# Side-chain swaps in a minibinder against a PilT domain-containing protein

The target was a PilT domain-containing protein from Cyanophyceae.

Target sequence: MSLLKILSGFEGLAQMLTDYAERVTLVINLLIYVEISIGFHQVEELEAALPADFFRCGLLPYETAFLAGQRFLQYRRRAGVSLSPLSDFYLGAHAVIAEMPLLTRDVNRYRAYFPTVHLLTP

Starting minibinder: REKKFKDLLADAAGNPKAAKPILLVLKLAMIVELKEEDDDSDDDKELFIKLLIEFIEEILEELEEEEQ

Predicted starting complex, target first:
Amino acid sequence: MSLLKILSGFEGLAQMLTDYAERVTLVINLLIYVEISIGFHQVEELEAALPADFFRCGLLPYETAFLAGQRFLQYRRRAGVSLSPLSDFYLGAHAVIAEMPLLTRDVNRYRAYFPTVHLLTP
Amino acid sequence: REKKFKDLLADAAGNPKAAKPILLVLKLAMIVELKEEDDDSDDDKELFIKLLIEFIEEILEELEEEEQ
């Protein structure tokens, strides 16, 4: 695949994403921020990857904590070995309490334990 | 210097290696919040998600080609 062809596709897709990004905000909580931070050496680098016109760091309400813990316990009892971290269950519970859709590439991780959440996936 | 999302996308389109930071963020699950009240928003969210996935896949394909 030629570099010119790739660059042309990226520019067209990037413009379409820009048009739609003005209508939505991606909300992360503190625990997702922790997971993101692992990939960066400096906070300035991380903040450049989370532009404020598109990303918002949302507060994680206390009522999500109990739901997250109960779903995590349910998961551990069925799976025997925890492959999904507790932070995923906080995010799923956050989406339940906020009544907002959850964007994920890994639908199976959330569907069984948070069935009321509208999952946005390919 | 304050960067906007559109500038980040434009940088990634011009240099796929510069896209690695945004890929680390976009691989994680996130909550989607609409800025408007319009109930027709479900179609817009789904279209946005499809475009975002296509963007990630194109960048991943470019990075895989460079590793070979």

Every structure and binding change below came from a model's prediction for each variant, not from measurement.

## Nonpolar contacts around the binder

The first mutant changed the binder's leucine 8 to tyrosine and isoleucine 53 to glutamate. Leu8 had rested on target Ala49 and Pro51, and Ile53 on target Pro122. Predicted binding was weaker, so the starting design remained the incumbent, the best so far. No reliable pose emerged; either added bulk or charge could have disturbed a nonpolar contact.

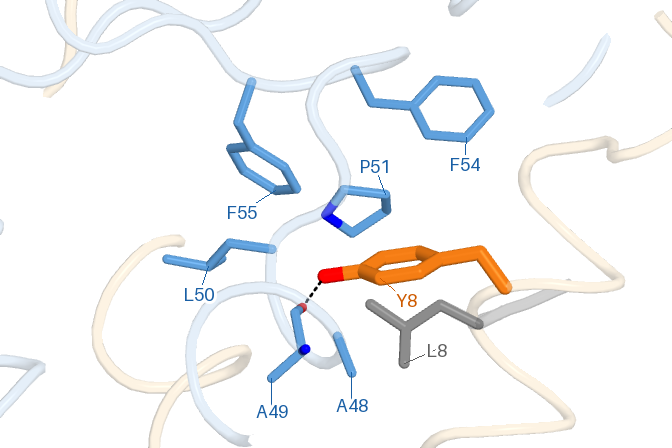
Leucine 8 to tyrosine near target Ala49 and Pro51, with the old side chain gray, the new one orange and target residues blue. In every panel, a dashed line is a polar contact in that particular model; only those that persist from model to model count as bonds in the text.

Next came phenylalanine 5 to methionine, in the first helix, where the ring had lain against target Ala21, Pro51 and Phe54. Computed binding went down. The placement became uncertain, perhaps because a flexible chain filled this site less well than a ring.

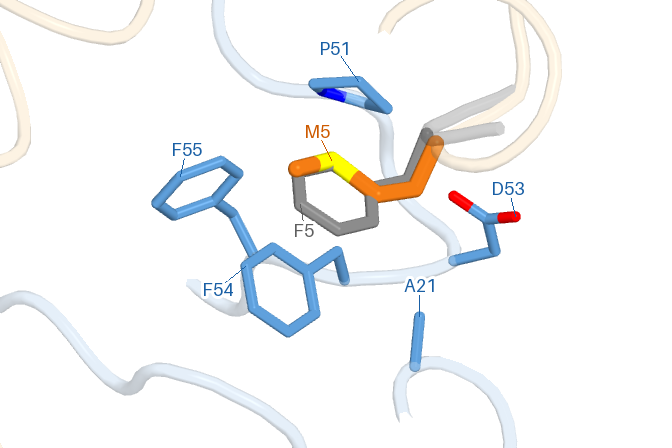
Phenylalanine 5 to methionine near target Ala21, Pro51 and Phe54.

In the third helix, isoleucine 49 to lysine replaced a side chain touching target Leu103 and Leu120. Predicted affinity was lower, with no dependable pose. A charge between leucines was probably costly to bury.

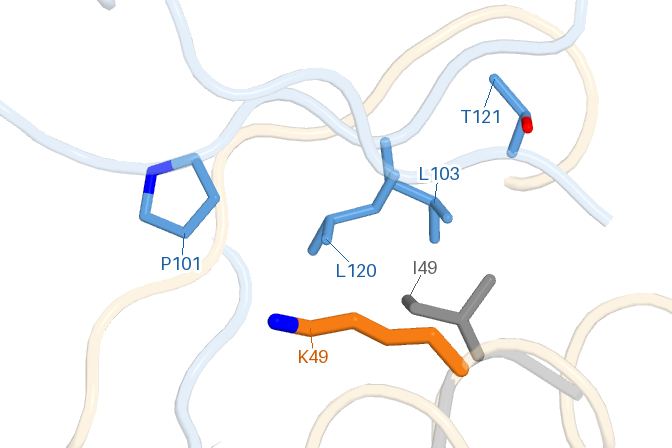
Isoleucine 49 to lysine near target Leu103 and Leu120.

Leucine 8 to methionine was paired with alanine 29 to isoleucine, altering contacts with target Ala49 and Pro51 and with target Thr104 and Tyr110, respectively. The pair was computed to be unfavorable. The model could not place the binder confidently; crowding at 29 was one possible cause.

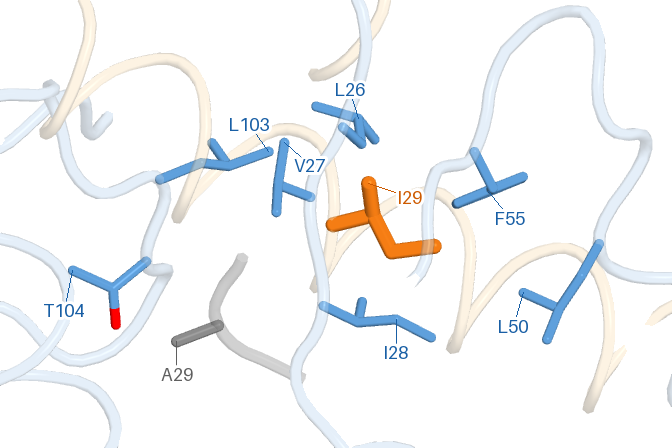
Alanine 29 to isoleucine near target Leu103 and Thr104, with the mutant laid onto the earlier pose.

Alanine 13 to leucine enlarged a first-helix residue that touched target Phe10 and Glu11. Predicted binding weakened. The pose was too uncertain to show why.

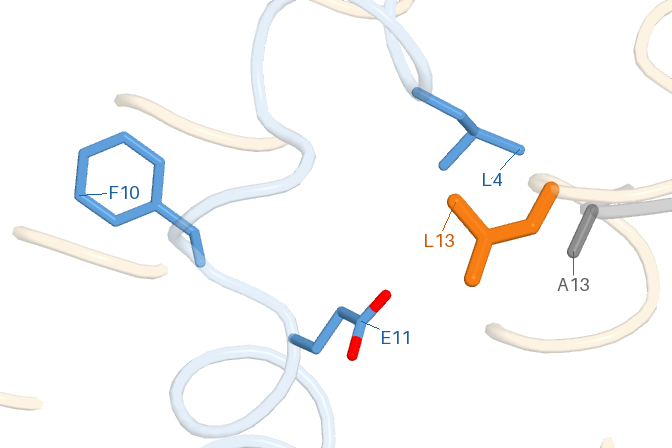
Alanine 13 to leucine near target Phe10 and Glu11.

Leucine 28 to glutamate added charge to the second helix, where it met target Glu35 and Ile36. Computed binding fell, and no trustworthy pose remained. Repulsion from Glu35 and lost nonpolar packing were plausible reasons.

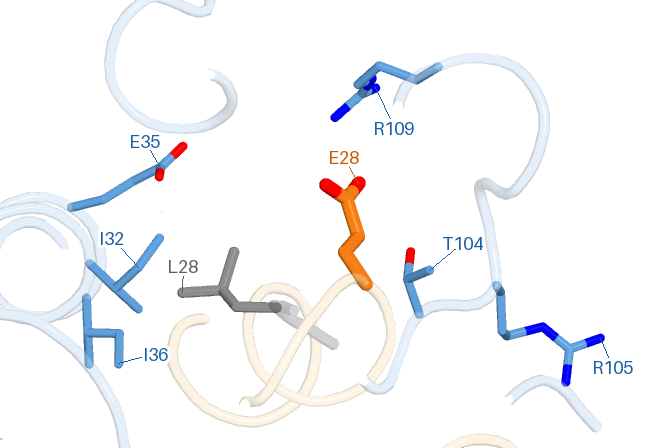
Leucine 28 to glutamate near target Glu35 and Ile36.

## The helices and the loop before the strand

One mutant combined lysine 3 to isoleucine, alanine 18 to isoleucine, proline 21 to glycine and methionine 30 to valine. On the target, Lys3 had grazed Pro51, Ala18 had no steady partner, Pro21 had touched Phe40, and Met30 had contacted Leu26, Ile28 and Phe55. Predicted affinity was higher, and this became the incumbent. Ile3 and Ile18 reached target Ala48 and Ala49, respectively, while Gly21 only brushed Phe40. Val30 kept the backbone hydrogen bond to target Leu103. Added nonpolar contact may have helped, but no swap was isolated.

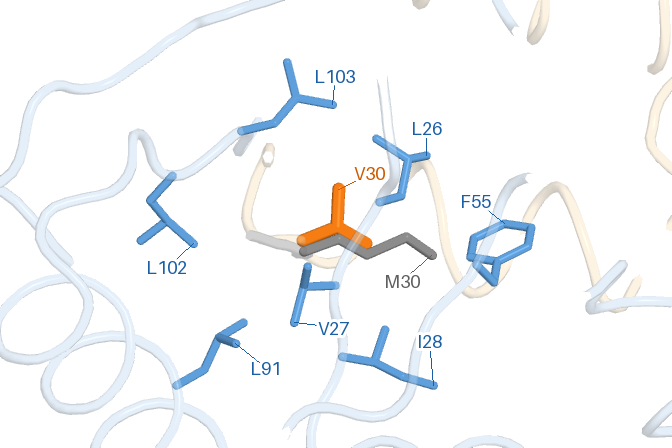
Methionine 30 to valine near target Leu26 and Leu103.

Lysine 6 to arginine came with lysine 45 to alanine. Lys6 now lacked a steady partner, while Lys45 leaned on target Leu120. Predicted binding was essentially unchanged, and the incumbent stayed. Arg6 only skimmed target Ala14, Gln15 and Thr18, and Ala45 grazed target Tyr20 and Leu120.

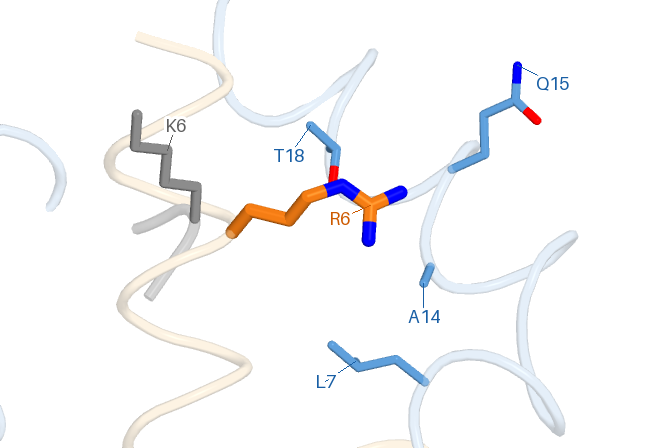
Lysine 6 to arginine near target Ala14, Gln15 and Thr18.

The next swaps were isoleucine 22 to leucine, aspartate 40 to leucine, aspartate 42 to arginine and isoleucine 49 to leucine. On the target, Ile22 had touched Ala49; Asp40 had bonded to Tyr20 and Arg23, Asp42 to His118; and Ile49 had contacted Leu26, Leu103 and Pro122. The set was computed to be unfavorable. Leu22 shifted to target Phe55, the aspartates' polar bonds vanished, and Leu49 retained only Leu103. Any of these changes could have mattered.

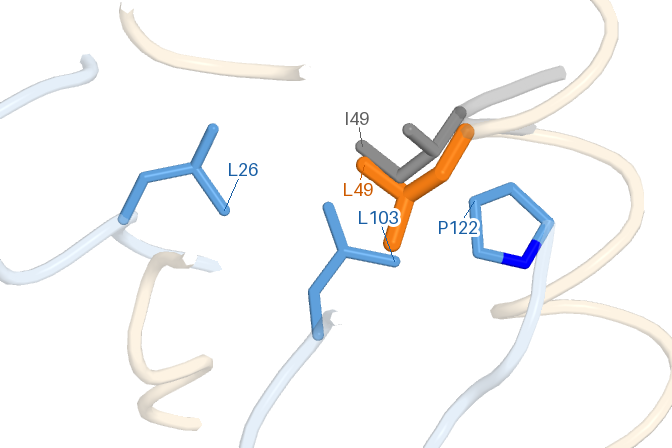
Isoleucine 49 to leucine near target Leu26, Leu103 and Pro122.

Lysine 6 to arginine returned alongside glutamate 58 to leucine; neither old residue had a steady target contact. Predicted affinity dropped. Arg6 touched target Thr18 and Leu58 found no partner, so the contacts left the decline unexplained.

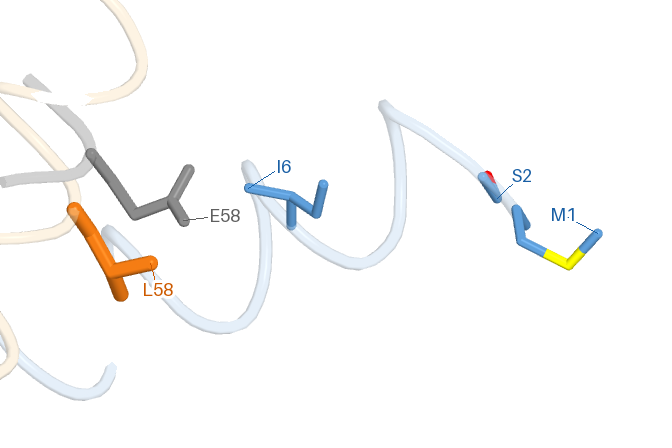
Glutamate 58 to leucine, with target Met1, Ser2 and Ile6.

Lysine 6 to arginine was then joined by alanine 29 to glycine, removing a methyl group that lay against target Thr104 and Tyr110. Predicted binding was far stronger, making this the incumbent. Arg6 settled along target Ala14, Gln15 and Thr18, hydrogen bonding to Gln15 and Thr18. Gly29 made only light contact, but binder Leu28 gained a backbone hydrogen bond to target Thr104. Glycine may have let the loop seat better. Since arginine had brought no gain in its other pairings, Gly29 or the combination probably mattered.

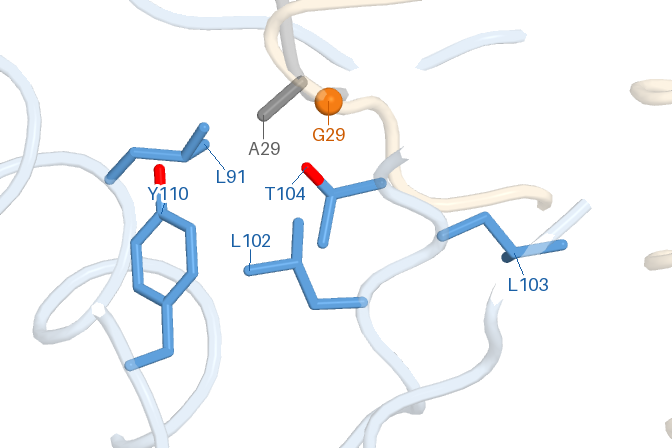
Alanine 29 to glycine near target Thr104 and Tyr110.

## The strand and its surroundings

Lysine 17 to histidine accompanied glutamate 33 to tyrosine, lysine 35 to tyrosine and aspartate 38 to tyrosine. Lys17 and Glu33 had formed salt bridges with target Glu45 and Arg56, respectively. Lys35 had lain along target Arg23 and Val24, and Asp38 had grazed Arg23. Computed binding went down sharply, leaving no credible pose. Losing charge pairs while crowding the strand with rings may have been responsible.

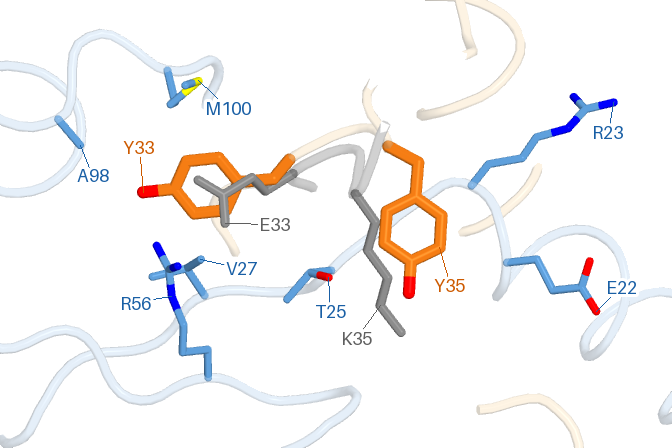
Glutamate 33 to tyrosine and lysine 35 to tyrosine near target Arg23, Thr25 and Arg56.

Another mutant carried leucine 26 to isoleucine, valine 30 to tyrosine, aspartate 38 to glutamate and phenylalanine 55 to tyrosine. Binder Leu26 had brushed target Leu26 and Leu103, Val30 had backbone-bonded to Leu103, and Asp38 had skimmed target Arg23. Binder Phe55 had covered target Phe10, Leu13, Ala14 and Leu17. Predicted affinity was much lower, and the placement unreliable. A ring at 30 or a hydroxyl against the nonpolar patch at 55 might have fitted poorly.

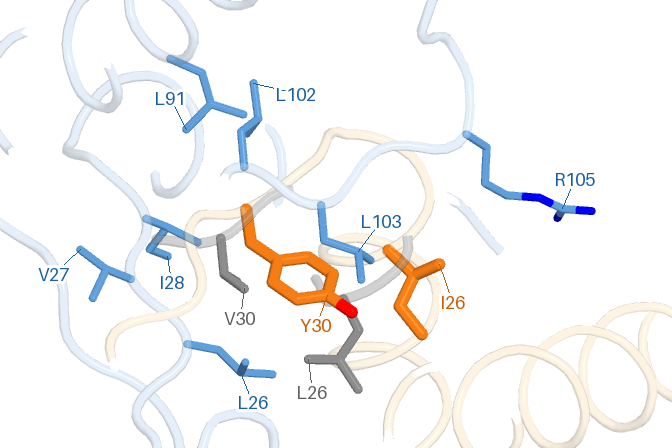
Valine 30 to tyrosine and leucine 26 to isoleucine near target Val27, Ile28 and Leu103.

Glutamate 2 to histidine and leucine 47 to asparagine changed residues without steady target contacts. Predicted binding came out weaker. His2 grazed target Glu22, Asn47 found no partner, and binder Phe5 lost target Leu17 and Thr18. The effect may have been indirect, as asparagine suits helices poorly.

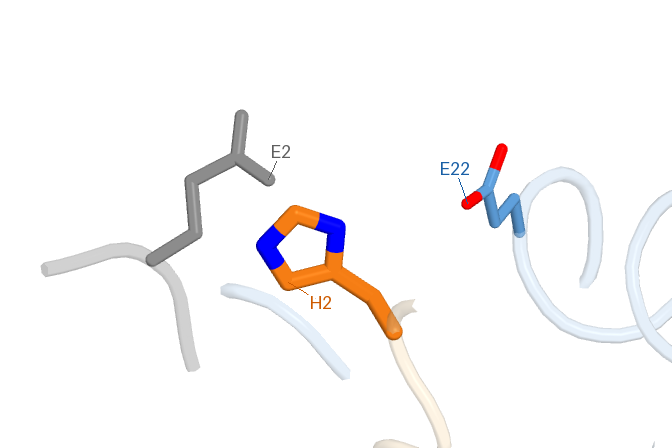
Glutamate 2 to histidine near target Glu22, with the old binder laid onto the new pose.

Aspartate 40 to methionine replaced a loop residue that hydrogen bonded to target Tyr20 and formed a salt bridge with target Arg23. The swap was computed to be favorable and joined the incumbent. Met40 lay across Tyr20, Arg23 and target Val24, while binder Asp44 and Asp38 engaged Tyr20 and Arg23, respectively. Methionine seemingly added nonpolar cover while its neighbors took over the polar duties. Leucine here had not reached Val24, though other swaps clouded that comparison.

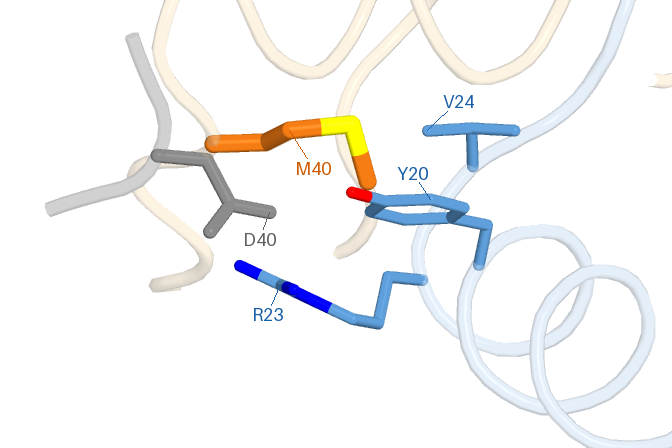
Aspartate 40 to methionine near target Tyr20, Arg23 and Val24.

## The helical faces

Leucine 24 to lysine altered a second-helix contact with target Ile36. Predicted affinity declined. Lys24 kept that contact and hydrogen bonded to the backbone of target Glu35, but binder Ile31 and Val32 lost contacts along the strand. The new bond apparently did not offset those losses.

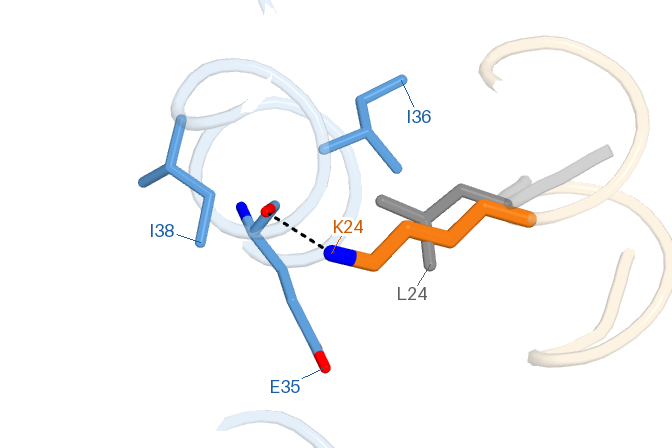
Leucine 24 to lysine near target Glu35 and Ile36.

Alanine 13 to lysine changed a position that by now had no steady target partner. Computed binding went down. Lys13 found none either, and binder Arg6 lost target Ala14. As with leucine, a larger residue was disfavored, though the contacts gave no clear reason.

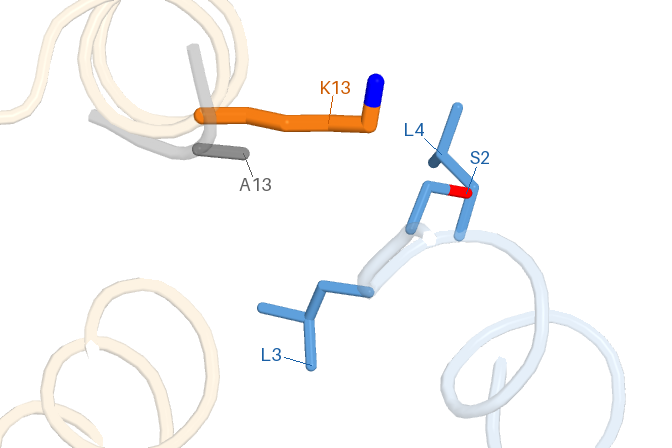
Alanine 13 to lysine, with target Ser2, Leu3 and Leu4.

Lysine 50 to arginine modified a third-helix residue resting on target Pro122. Predicted binding held level, and the incumbent was kept. Arg50 made the same contact, suggesting that either long, positive chain served.

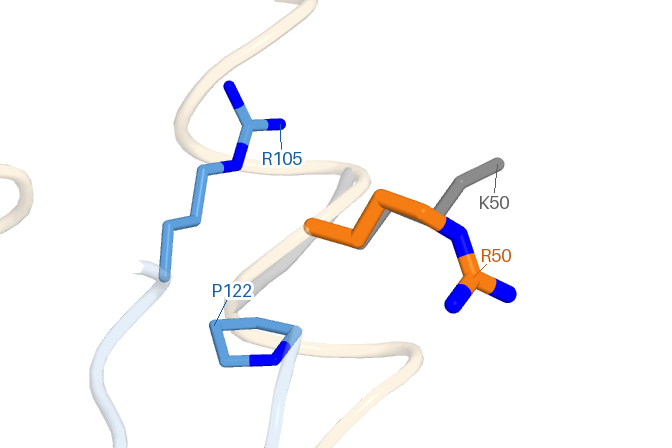
Lysine 50 to arginine near target Arg105 and Pro122.

Phenylalanine 48 to valine shrank a third-helix residue spanning target Leu17, Tyr20, Ala21 and Val24. Predicted binding was far weaker. Val48 reached only Tyr20, and the binder shifted, probably because valine left this hydrophobic site underfilled.

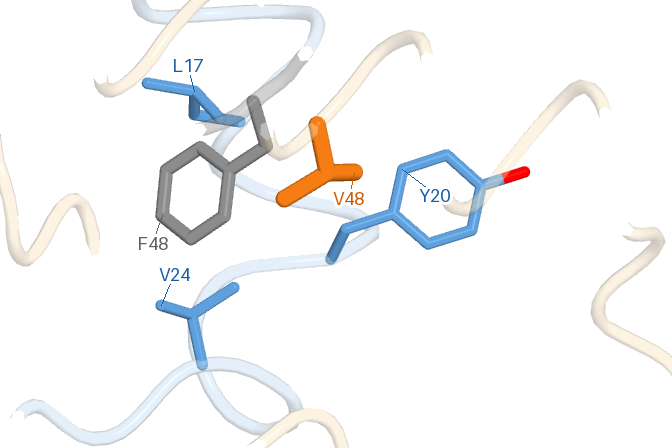
Phenylalanine 48 to valine near target Leu17, Tyr20 and Val24, with the old binder laid onto the new pose.

## What the predictions favored

The overall best design carried Ile3, Arg6, Ile18, Gly21, Gly29, Val30 and Met40. Its predicted binding was far stronger than the starting design's, and its modelled interface was confident.

Final sequence: REIKFRDLLADAAGNPKIAKGILLVLKLGVIVELKEEDDMSDDDKELFIKLLIEFIEEILEELEEEEQ

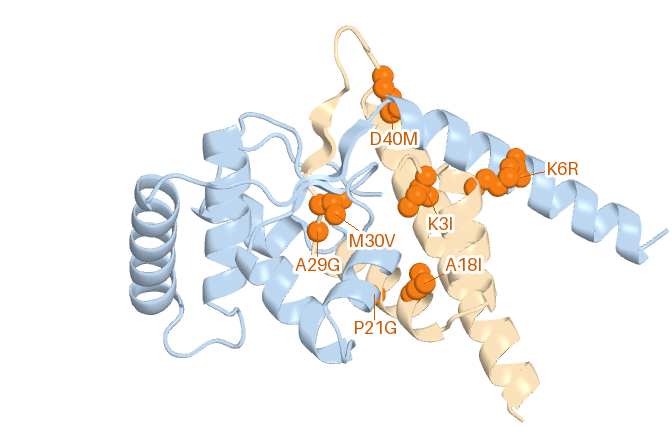
The final complex, with the target pale blue, the binder pale orange and side chains that differ from the start as orange spheres.

The predictions favored aromatic rings at binder positions 5 and 48, against the target surface around Leu17 and Ala21. They favored aliphatic residues at 24 and 28, beside target Ile32 and Ile36, and at 49, against target Leu103. Methionine suited position 40, over target Tyr20, Arg23 and Val24.

Binder residues 30 to 35 supplied backbone hydrogen bonds to the target, with Ile31 lodged among target Val27, Leu91 and Ala95. The best design entered this segment through small residues, Gly29 and Val30. It also paired binder Arg6, Lys17, Glu33 and Asp38 with target Glu11, Glu45, Arg56 and Arg23, respectively, although none of these was tested alone.

The predictions argued against charges at 24, 28 and 49, against replacing the rings at 5 and 48 with smaller aliphatic chains, and against enlarging Ala13. Bulky residues in and around the strand also fared poorly, but only in combined mutants, so that warning was less certain.